A phenylalanine in a loop of PM0491, an uncharacterized protein from Pasteurella multocida, drew a whole cluster of side chains from an 81-residue minibinder. The structures and binding effects described here were all computed by a prediction model, and none was measured at the bench.

Target sequence: MQLVFSYIEHKSQVIPVCFWKENHQLHPLTGYLNDPMGGLNYFAFLDKVLSMLRDEDIQQGDISSNSWGVEIHGDQVYFCFLFAQEDTSLHFALSRAVLIDILVLWLAFRSQKPVAGYQEVLSFAEA

Starting binder: MKRTYEDLMKAMVEYYRKKLKSGEISSEKVLKIVEESLDMVKILKKVVKIFFGEGAKEKLEDFDKAIKILEEFLEEIEKNQ

A model of the two together, with the target as the first chain:
């Protein structure tokens, strides 16, 4: 399963986007990574999320974005859509360690100079 | 059951409509959130067009429906100001 980070041109700006290479379907992980949180506040948000994920003393924690509820529970992270939390078709679970790896790479991708058409492809196993 | 972007945007609009009615959130804040969401849906539509091509016609139609839902909600909020 391959996650694509890409820069695309939108409204005279070059912006980062994340999607699954194999299909264009709605997915909680890409929804979370793409969720708009505002410019400068987004880097602060990611830094806080990573600090919480890396803190072994945090066994329960809220790392939700504006539209996606994301909660730390031990070694797992659980996702839901905040506007329909009971909808189990929008629930997803991911290893806490795997999410750390993804967010480190996502932060690095977003921290470089935007070049339209530039992509990075990540392959990882879901746990 | 497979969820669509239309379904997601309907759920988001109903959530914020309820919060506006109860006074729990300002119309100014909801406008900003909805405008950002609309922009993101347009971005995702572009991703599908670029990387998945015309074989994704149903998904492109889904995005168009989601965009319409958000645009109509923006008009609704602005009329009530």
């Amino acid at each position: 399963m391959q996650l694509v980070f890409s820069y695309i041109e939108h409204k005279s700006q070059v912006i980062p986007v994340c999607f699954w290479k194999e299909n264009h379907q709605l997915h909680p992980l890409t929804g979370y990574l793409n969720d708009p949180m505002g410019g400068l506040n987004y880097f602060a948000f990611l830094d806080k999320v990573l600090s919480m994920l890396r803190d072994e003393d945090i066994q329960q924690g809220d790392i939700s974005s504006n539209s996606w509820g994301v909660e730390i529970h031990g070694d797992q992270v659980y996702f839901c859509f905040l506007f329909a939390q009971e909808d189990t078709s929008l629930h997803f679970a991911l290893s806490r360690a795997v999410l750390i790896d993804i967010l480190v790479l996502w932060l690095a991708f977003r921290s470089q100079k935007p070049v339209a058409g530039y992509q990075e492809v990540l392959s990882f196993a879901e746990a | 059951m497979k969820r669509t972007y239309e379904d997601l945007m309907k759920a988001m609009v109903e959530y914020y409509r309820k919060k506006l009615k109860s006074g729990e959130i300002s119309s100014e804040k909801v406008l900003k959130i909805v405008e950002e969401s609309l922009d993101m849906v347009k971005i995702l539509k572009k991703v599908v067009k670029i990387f998945f091509g015309e074989g994704a016609k149903e998904k492109l139609e889904d995005f168009d429906k989601a965009i319409k839902i958000l645009e109509e909600f923006l008009e609704e909020i602005e009329k009530n100001q």

That residue, Phe83, met Ala11, Met12, Tyr15 and Tyr16 of the binder's first helix. The second helix crossed the target's strands, covering hydrophobic Ile8, Ile15, Val17 and Phe19 and making polar contacts with His10 and Lys11. Each variant was built on, and compared with, the best design so far: the incumbent.

## Variant 1: Tyr15Phe + Ile43Thr

This variant's predicted affinity for the target decreased. Phe15 still met target Phe83, while Thr43 put a hydroxyl against the target's Ile8, Ile15 and Val17, plausibly a poor match for that greasy surface. Binder Asp39 and Lys46 also lost their hydrogen bonds to target His10.

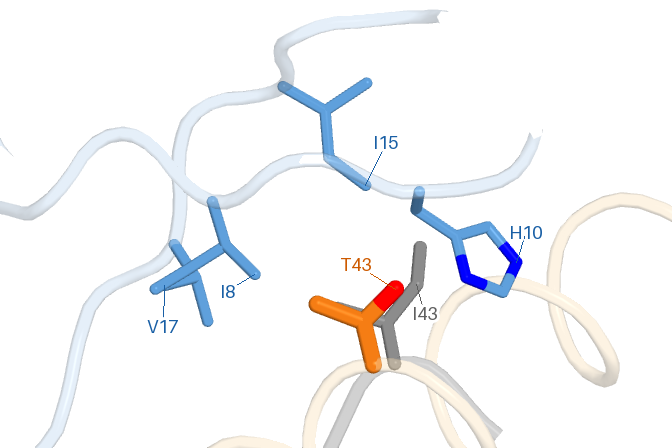
Ile43Thr, with the old side chain gray, the new one orange, and target Ile8, His10, Ile15 and Val17 blue. Dashes in these pictures mark polar contacts in a single prediction; the text follows the consensus of the predictions, so the two can differ.

## Variant 2: Arg3Gly + Val47Ile

Placed in the incumbent, this pair shifted modelled binding unfavorably. Ile47 kept valine's contacts with target Val17 and Phe19. Glycine, however, gave up Arg3's salt bridge to target Asp87 and most of its contact with Leu90, making it the likelier culprit.

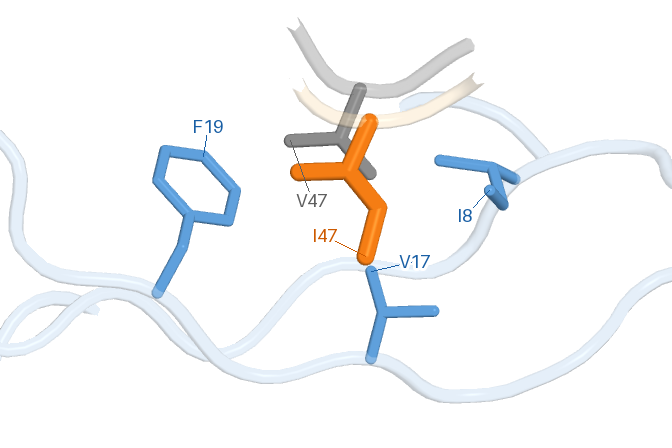
Val47Ile beside target Ile8, Val17 and Phe19.

## Variant 3: Phe52Val + Lys59His

Computed affinity after these substitutions was essentially unchanged, and the starting design stayed. Phe52 had reached target Phe19, Lys21, Asn23 and His24, of which valine kept only His24. Binder position 59 moved from target His24 to Gln25. Either the ring was dispensable or new contacts elsewhere compensated.

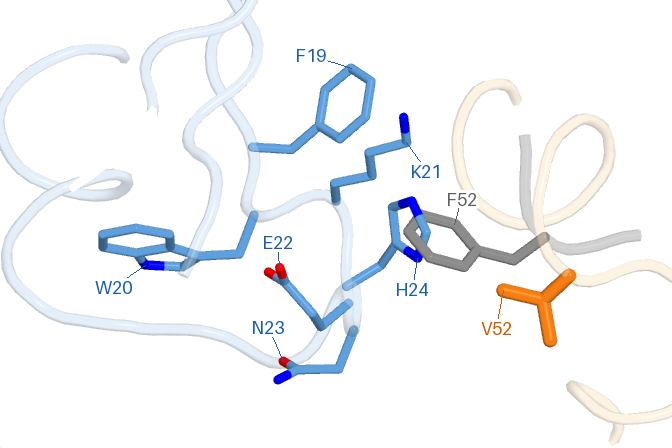
Phe52Val beside the target stretch from Phe19 to His24.

## Variant 4: Glu36Tyr + Asp39Ser

With this pair, the binder's engagement was predicted to be impaired. Glu36 had rested on target Pro36, whereas tyrosine only grazed target Met37, Gly38 and Gly39. Serine lost Asp39's hydrogen bond to target His10 and salt bridge to Lys11. Either loss could explain the decline.

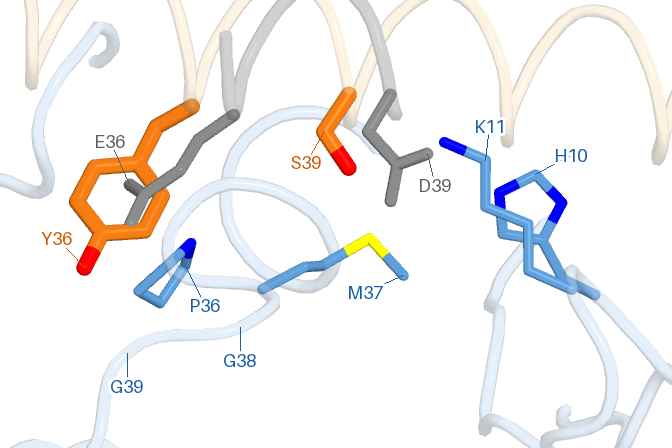
Glu36Tyr + Asp39Ser with target His10, Lys11 and Pro36 through Gly39.

## Variant 5: Glu36Asp + Ser37Gln

The modelled interaction gained strength, and this variant became the incumbent. The shorter Asp36 retained contact with target Pro36. Ser37 had made no lasting contact, but glutamine brushed target Asp35, Pro36 and Ser67. A better fit around this loop may have helped, though neither substitution was tested alone.

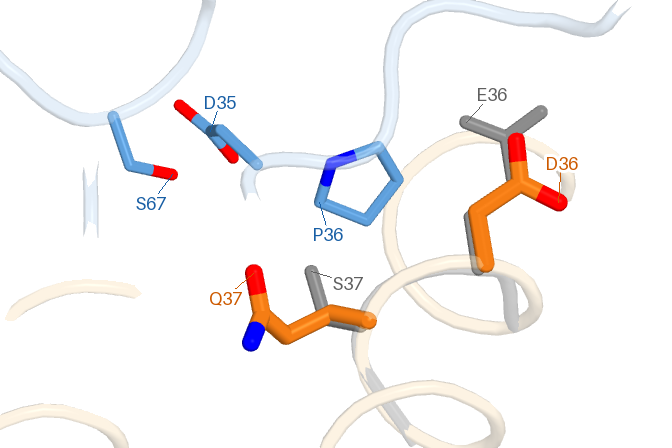
Glu36Asp + Ser37Gln near target Asp35, Pro36 and Ser67.

## Variant 6: Arg3Asn + Tyr15Val

Predicted affinity was maintained, and the pair was not kept. Asn3 traded the salt bridge with target Asp87 for hydrogen bonds to Ser89, perhaps an even exchange, while staying against Leu90. Valine still reached target Phe83 despite its smaller size.

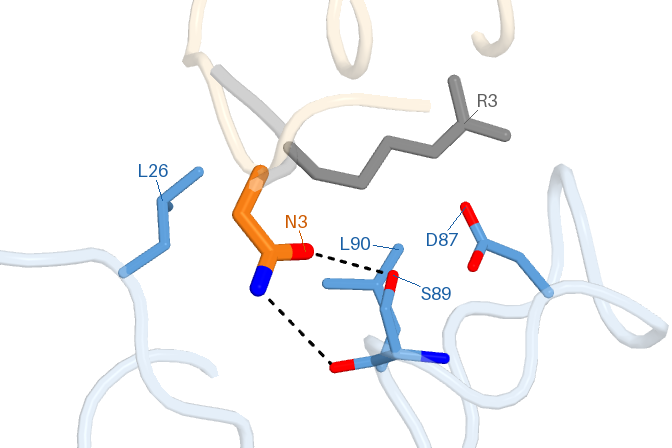
Arg3Asn among target Leu26, Asp87, Ser89 and Leu90.

## Variant 7: Tyr15Phe + Asp39Glu

These substitutions left computed binding where it was, so the incumbent stood. Glu39 preserved the negative charge, along with the hydrogen bond to target His10 and salt bridge to Lys11. Phe15 met target Phe83 as tyrosine had.

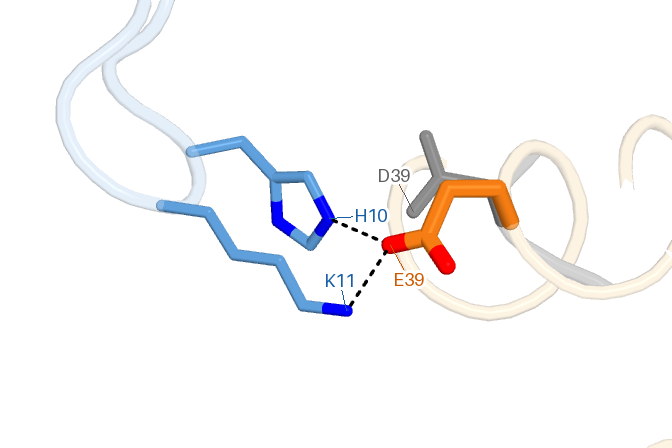
Asp39Glu with target His10 and Lys11.

## Variant 8: Arg3Lys + Gln37Ala

Expected affinity after this pair was reduced. Lys3 reproduced arginine's contacts with target Asp87 and Leu90, salt bridge included. Ala37 lost glutamine's light touch on target Asp35 and Ser67, and binder Ile43 and Lys46 slipped off target Ile8. Shortening position 37 may have mattered, but lysine could not be cleared.

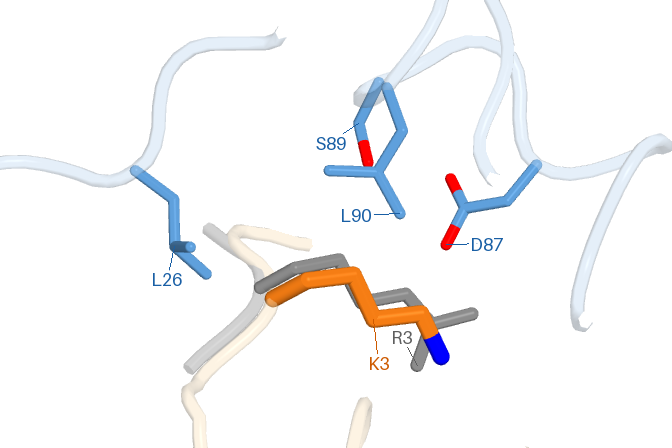
Arg3Lys among target Leu26, Asp87, Ser89 and Leu90.

## Variant 9: Leu8Ala + Lys19Glu

Engagement was predicted to be slightly enhanced, and both substitutions were carried forward. Leu8 had touched target Leu26, Trp68, Phe81 and Leu90, while alanine kept only Phe81. Binder position 19 had no stable partner before or after. These contacts did not explain the gain, although the second helix picked up contacts with target Ile8, Ile15 and Val17, suggesting that the binder had settled differently.

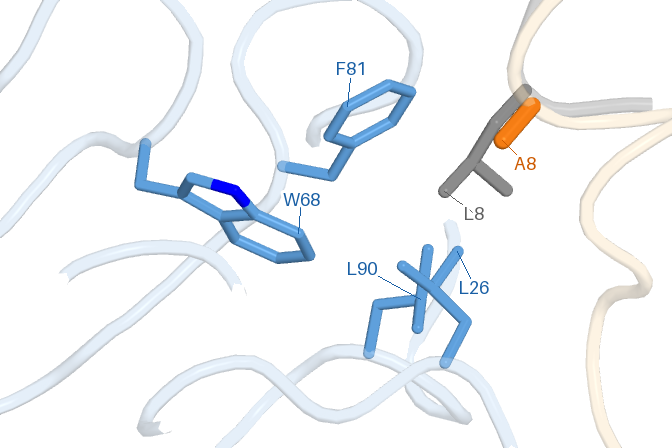
Leu8Ala with target Leu26, Trp68, Phe81 and Leu90.

## Variant 10: Arg3Met + Phe51Asn

The computed interaction gained a little strength, making this the incumbent. Met3 lost the salt bridge but stayed against target Asp87 and Leu90 and added Phe81, a suitable partner for a flexible nonpolar chain. Binder position 51 left target Ile8, Phe19 and Gln119 for a hydrogen bond with His24. Either change could have contributed.

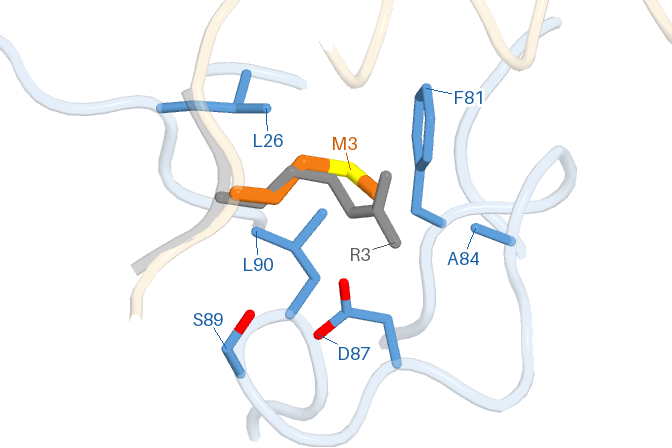
Arg3Met near target Phe81, Asp87 and Leu90.

## Variant 11: Lys2Gln + Tyr15Phe

This variant's modelled affinity held steady, and the incumbent remained. Lys2 had only skimmed target Ser89, whereas glutamine lay against target Gln25 and hydrogen-bonded to the Leu26 backbone. Phe15 stayed on target Phe83. The added bond brought no evident benefit, perhaps because it merely replaced one to water.

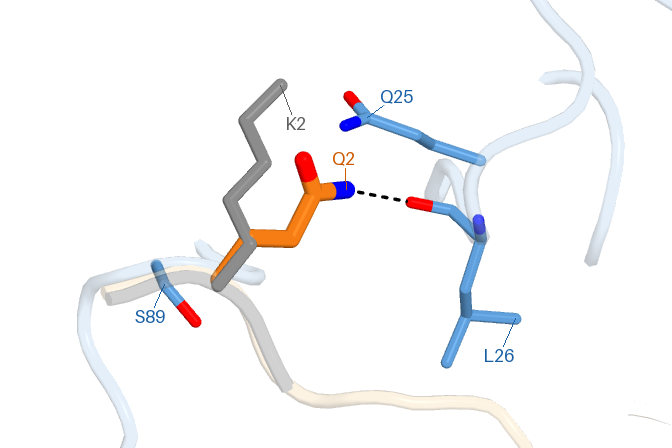
Lys2Gln with target Gln25, Leu26 and Ser89.

## Variant 12: Gln37Met + Val47Leu

In the incumbent, this pair left predicted binding about level and was not adopted. Met37 replaced glutamine's light contacts with a firmer one on target Pro36. Leu47 kept target Ile8 and Phe19 and exchanged His24 for Val17, so that patch remained under hydrophobic cover.

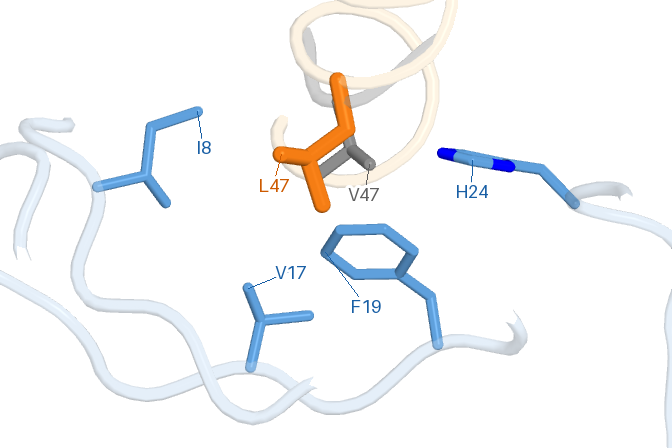
Val47Leu against target Ile8, Val17, Phe19 and His24.

## Variant 13: Tyr15Phe + Lys42Met

Computed affinity was about the same, and neither substitution was retained. Met42 leaned on target His10, which lysine had only brushed. Phe15 again met target Phe83, suggesting that tyrosine's hydroxyl added little.

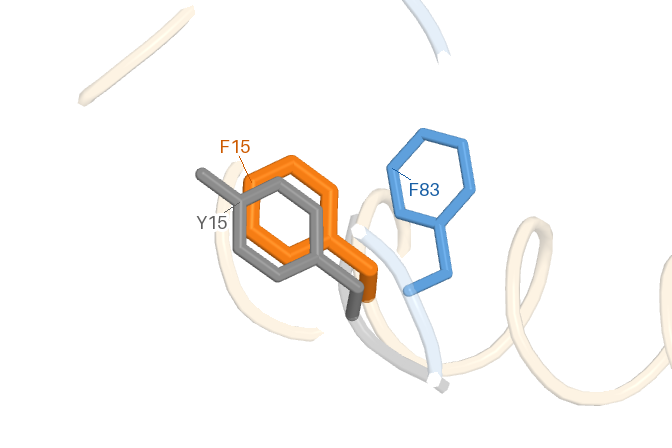
Tyr15Phe beside target Phe83.

## Variant 14: Tyr15Ile + Lys46His

With these substitutions, engagement was expected to be preserved, and the incumbent stayed. Ile15 maintained contact with target Phe83. His46 lost lysine's hydrogen bonds to target His10 and the Glu9 backbone, leaving only faint contacts, so those bonds seemed dispensable here.

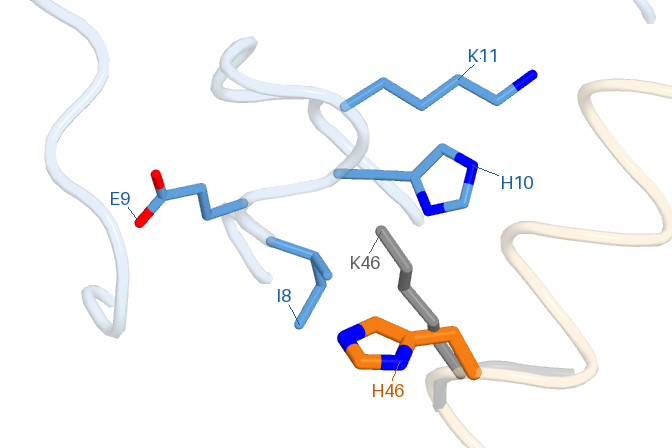
Lys46His near target Ile8, Glu9, His10 and Lys11.

## Variant 15: Ala11Met + Tyr15Trp

The modelled interaction matched the incumbent's strength without displacing it. Both larger side chains stayed on target Phe83, and Met11 also reached Ala84, while binder Met3 lost target Phe81. The site appeared to accept extra bulk without rewarding it.

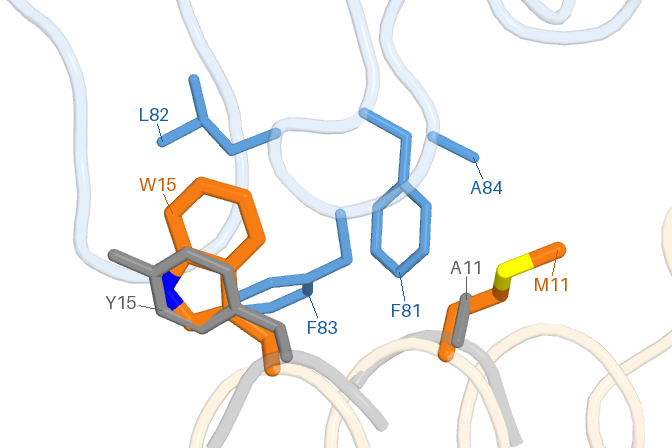
Ala11Met + Tyr15Trp beside target Phe81 through Ala84.

## Variant 16: Met1Ser + Lys49Ile

Predicted affinity increased slightly, and this variant took over as incumbent. Met1 had grazed target Ser89, and serine grazed both Ser89 and Gln25. Neither lysine nor isoleucine at binder position 49 held a consistent target contact. The contacts offered no clear explanation.

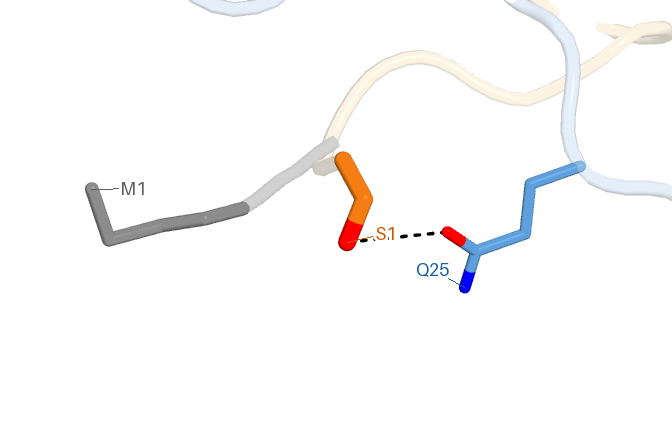
Met1Ser near target Gln25, with the old binder laid onto the new pose.

## Variant 17: Tyr15Phe + Lys29Arg

This pair left expected binding much as it was and was not carried forward. Phe15 kept the contact with target Phe83, and Arg29, like the lysine before it, found no regular partner on the target. Binder Asn51 picked up a hydrogen bond to target His24, to no apparent effect.

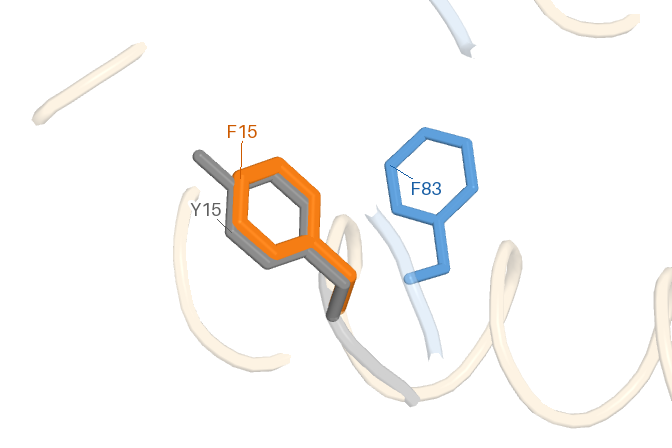
Tyr15Phe with target Phe83.

## Variant 18: Met3Lys + Gln37Ser

Modelled affinity after these substitutions was reduced. Lys3 restored the salt bridge to target Asp87 and touched Leu26, but lost Phe81. Ser37 kept only a glancing contact with target Pro36, and binder Asp39 lost its hydrogen bond to target His10. As in variant 8, Lys3 arrived with a short residue at 37, so their effects could not be separated.

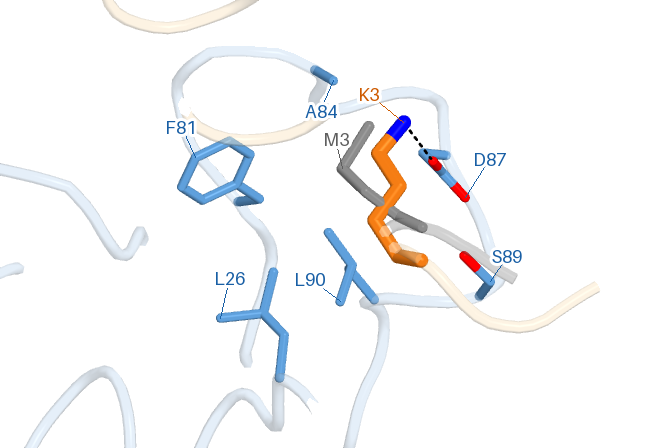
Met3Lys among target Leu26, Phe81, Asp87 and Leu90.

## Variant 19: Asp39Glu + Lys59Thr

Engagement was predicted to be preserved, leaving the incumbent in place. Glu39 again held target His10 and Lys11 as aspartate had. Thr59 turned a faint contact with target His24 into a hydrogen bond, while binder Ile43 lost target Ile8 and Val17, possibly offsetting it.

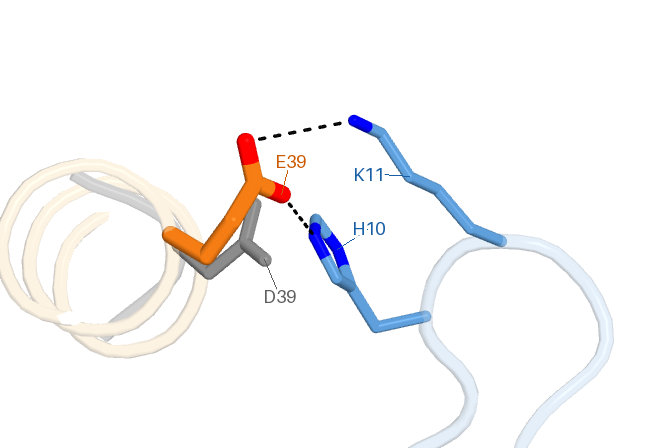
Asp39Glu beside target His10 and Lys11.

## What the target wanted

The best design was variant 16: SKMTYEDAMKAMVEYYRKELKSGEISSEKVLKIVEDQLDMVKILKKVVIINFGEGAKEKLEDFDKAIKILEEFLEEIEKNQ

It carried Met1Ser + Arg3Met + Leu8Ala + Lys19Glu + Glu36Asp + Ser37Gln + Lys49Ile + Phe51Asn. One plain gain and three slight ones added up to far better predicted binding than at the start, with a confidently modelled interface.

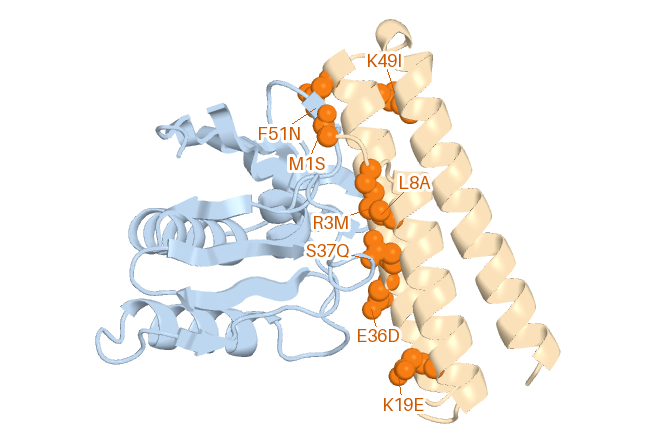
The final complex, with the target pale blue, the binder pale orange and side chains that differ from the start as orange spheres.

The predictions favored a second helix that laid hydrophobic side chains, Ile43 and Val47, over the target's Ile8, Ile15, Val17 and Phe19, with an acid at binder position 39 facing target His10 and Lys11. Aspartate and glutamate both served. Binder Val48 and Phe52 met target His24, though position 52 tolerated valine. Position 51 needed no ring, and its asparagine ended up against target Phe19. Near target Pro36, the favored arrangement was binder Asp36 with a longer residue at 37, glutamine or methionine.

On the first helix, positions 11, 12, 15 and 16 gathered around target Phe83, and position 15 accepted aromatic and branched aliphatic side chains alike. Binder Met3 and a small Ala8 suited target Phe81, with no need for a salt bridge to Asp87.

The predictions argued against variants with a polar residue at binder position 43, glycine at 3, lysine at 3 alongside a short residue at 37, or tyrosine at 36 alongside loss of the acid at 39. Because the substitutions all came in pairs, each single-position preference remained an inference.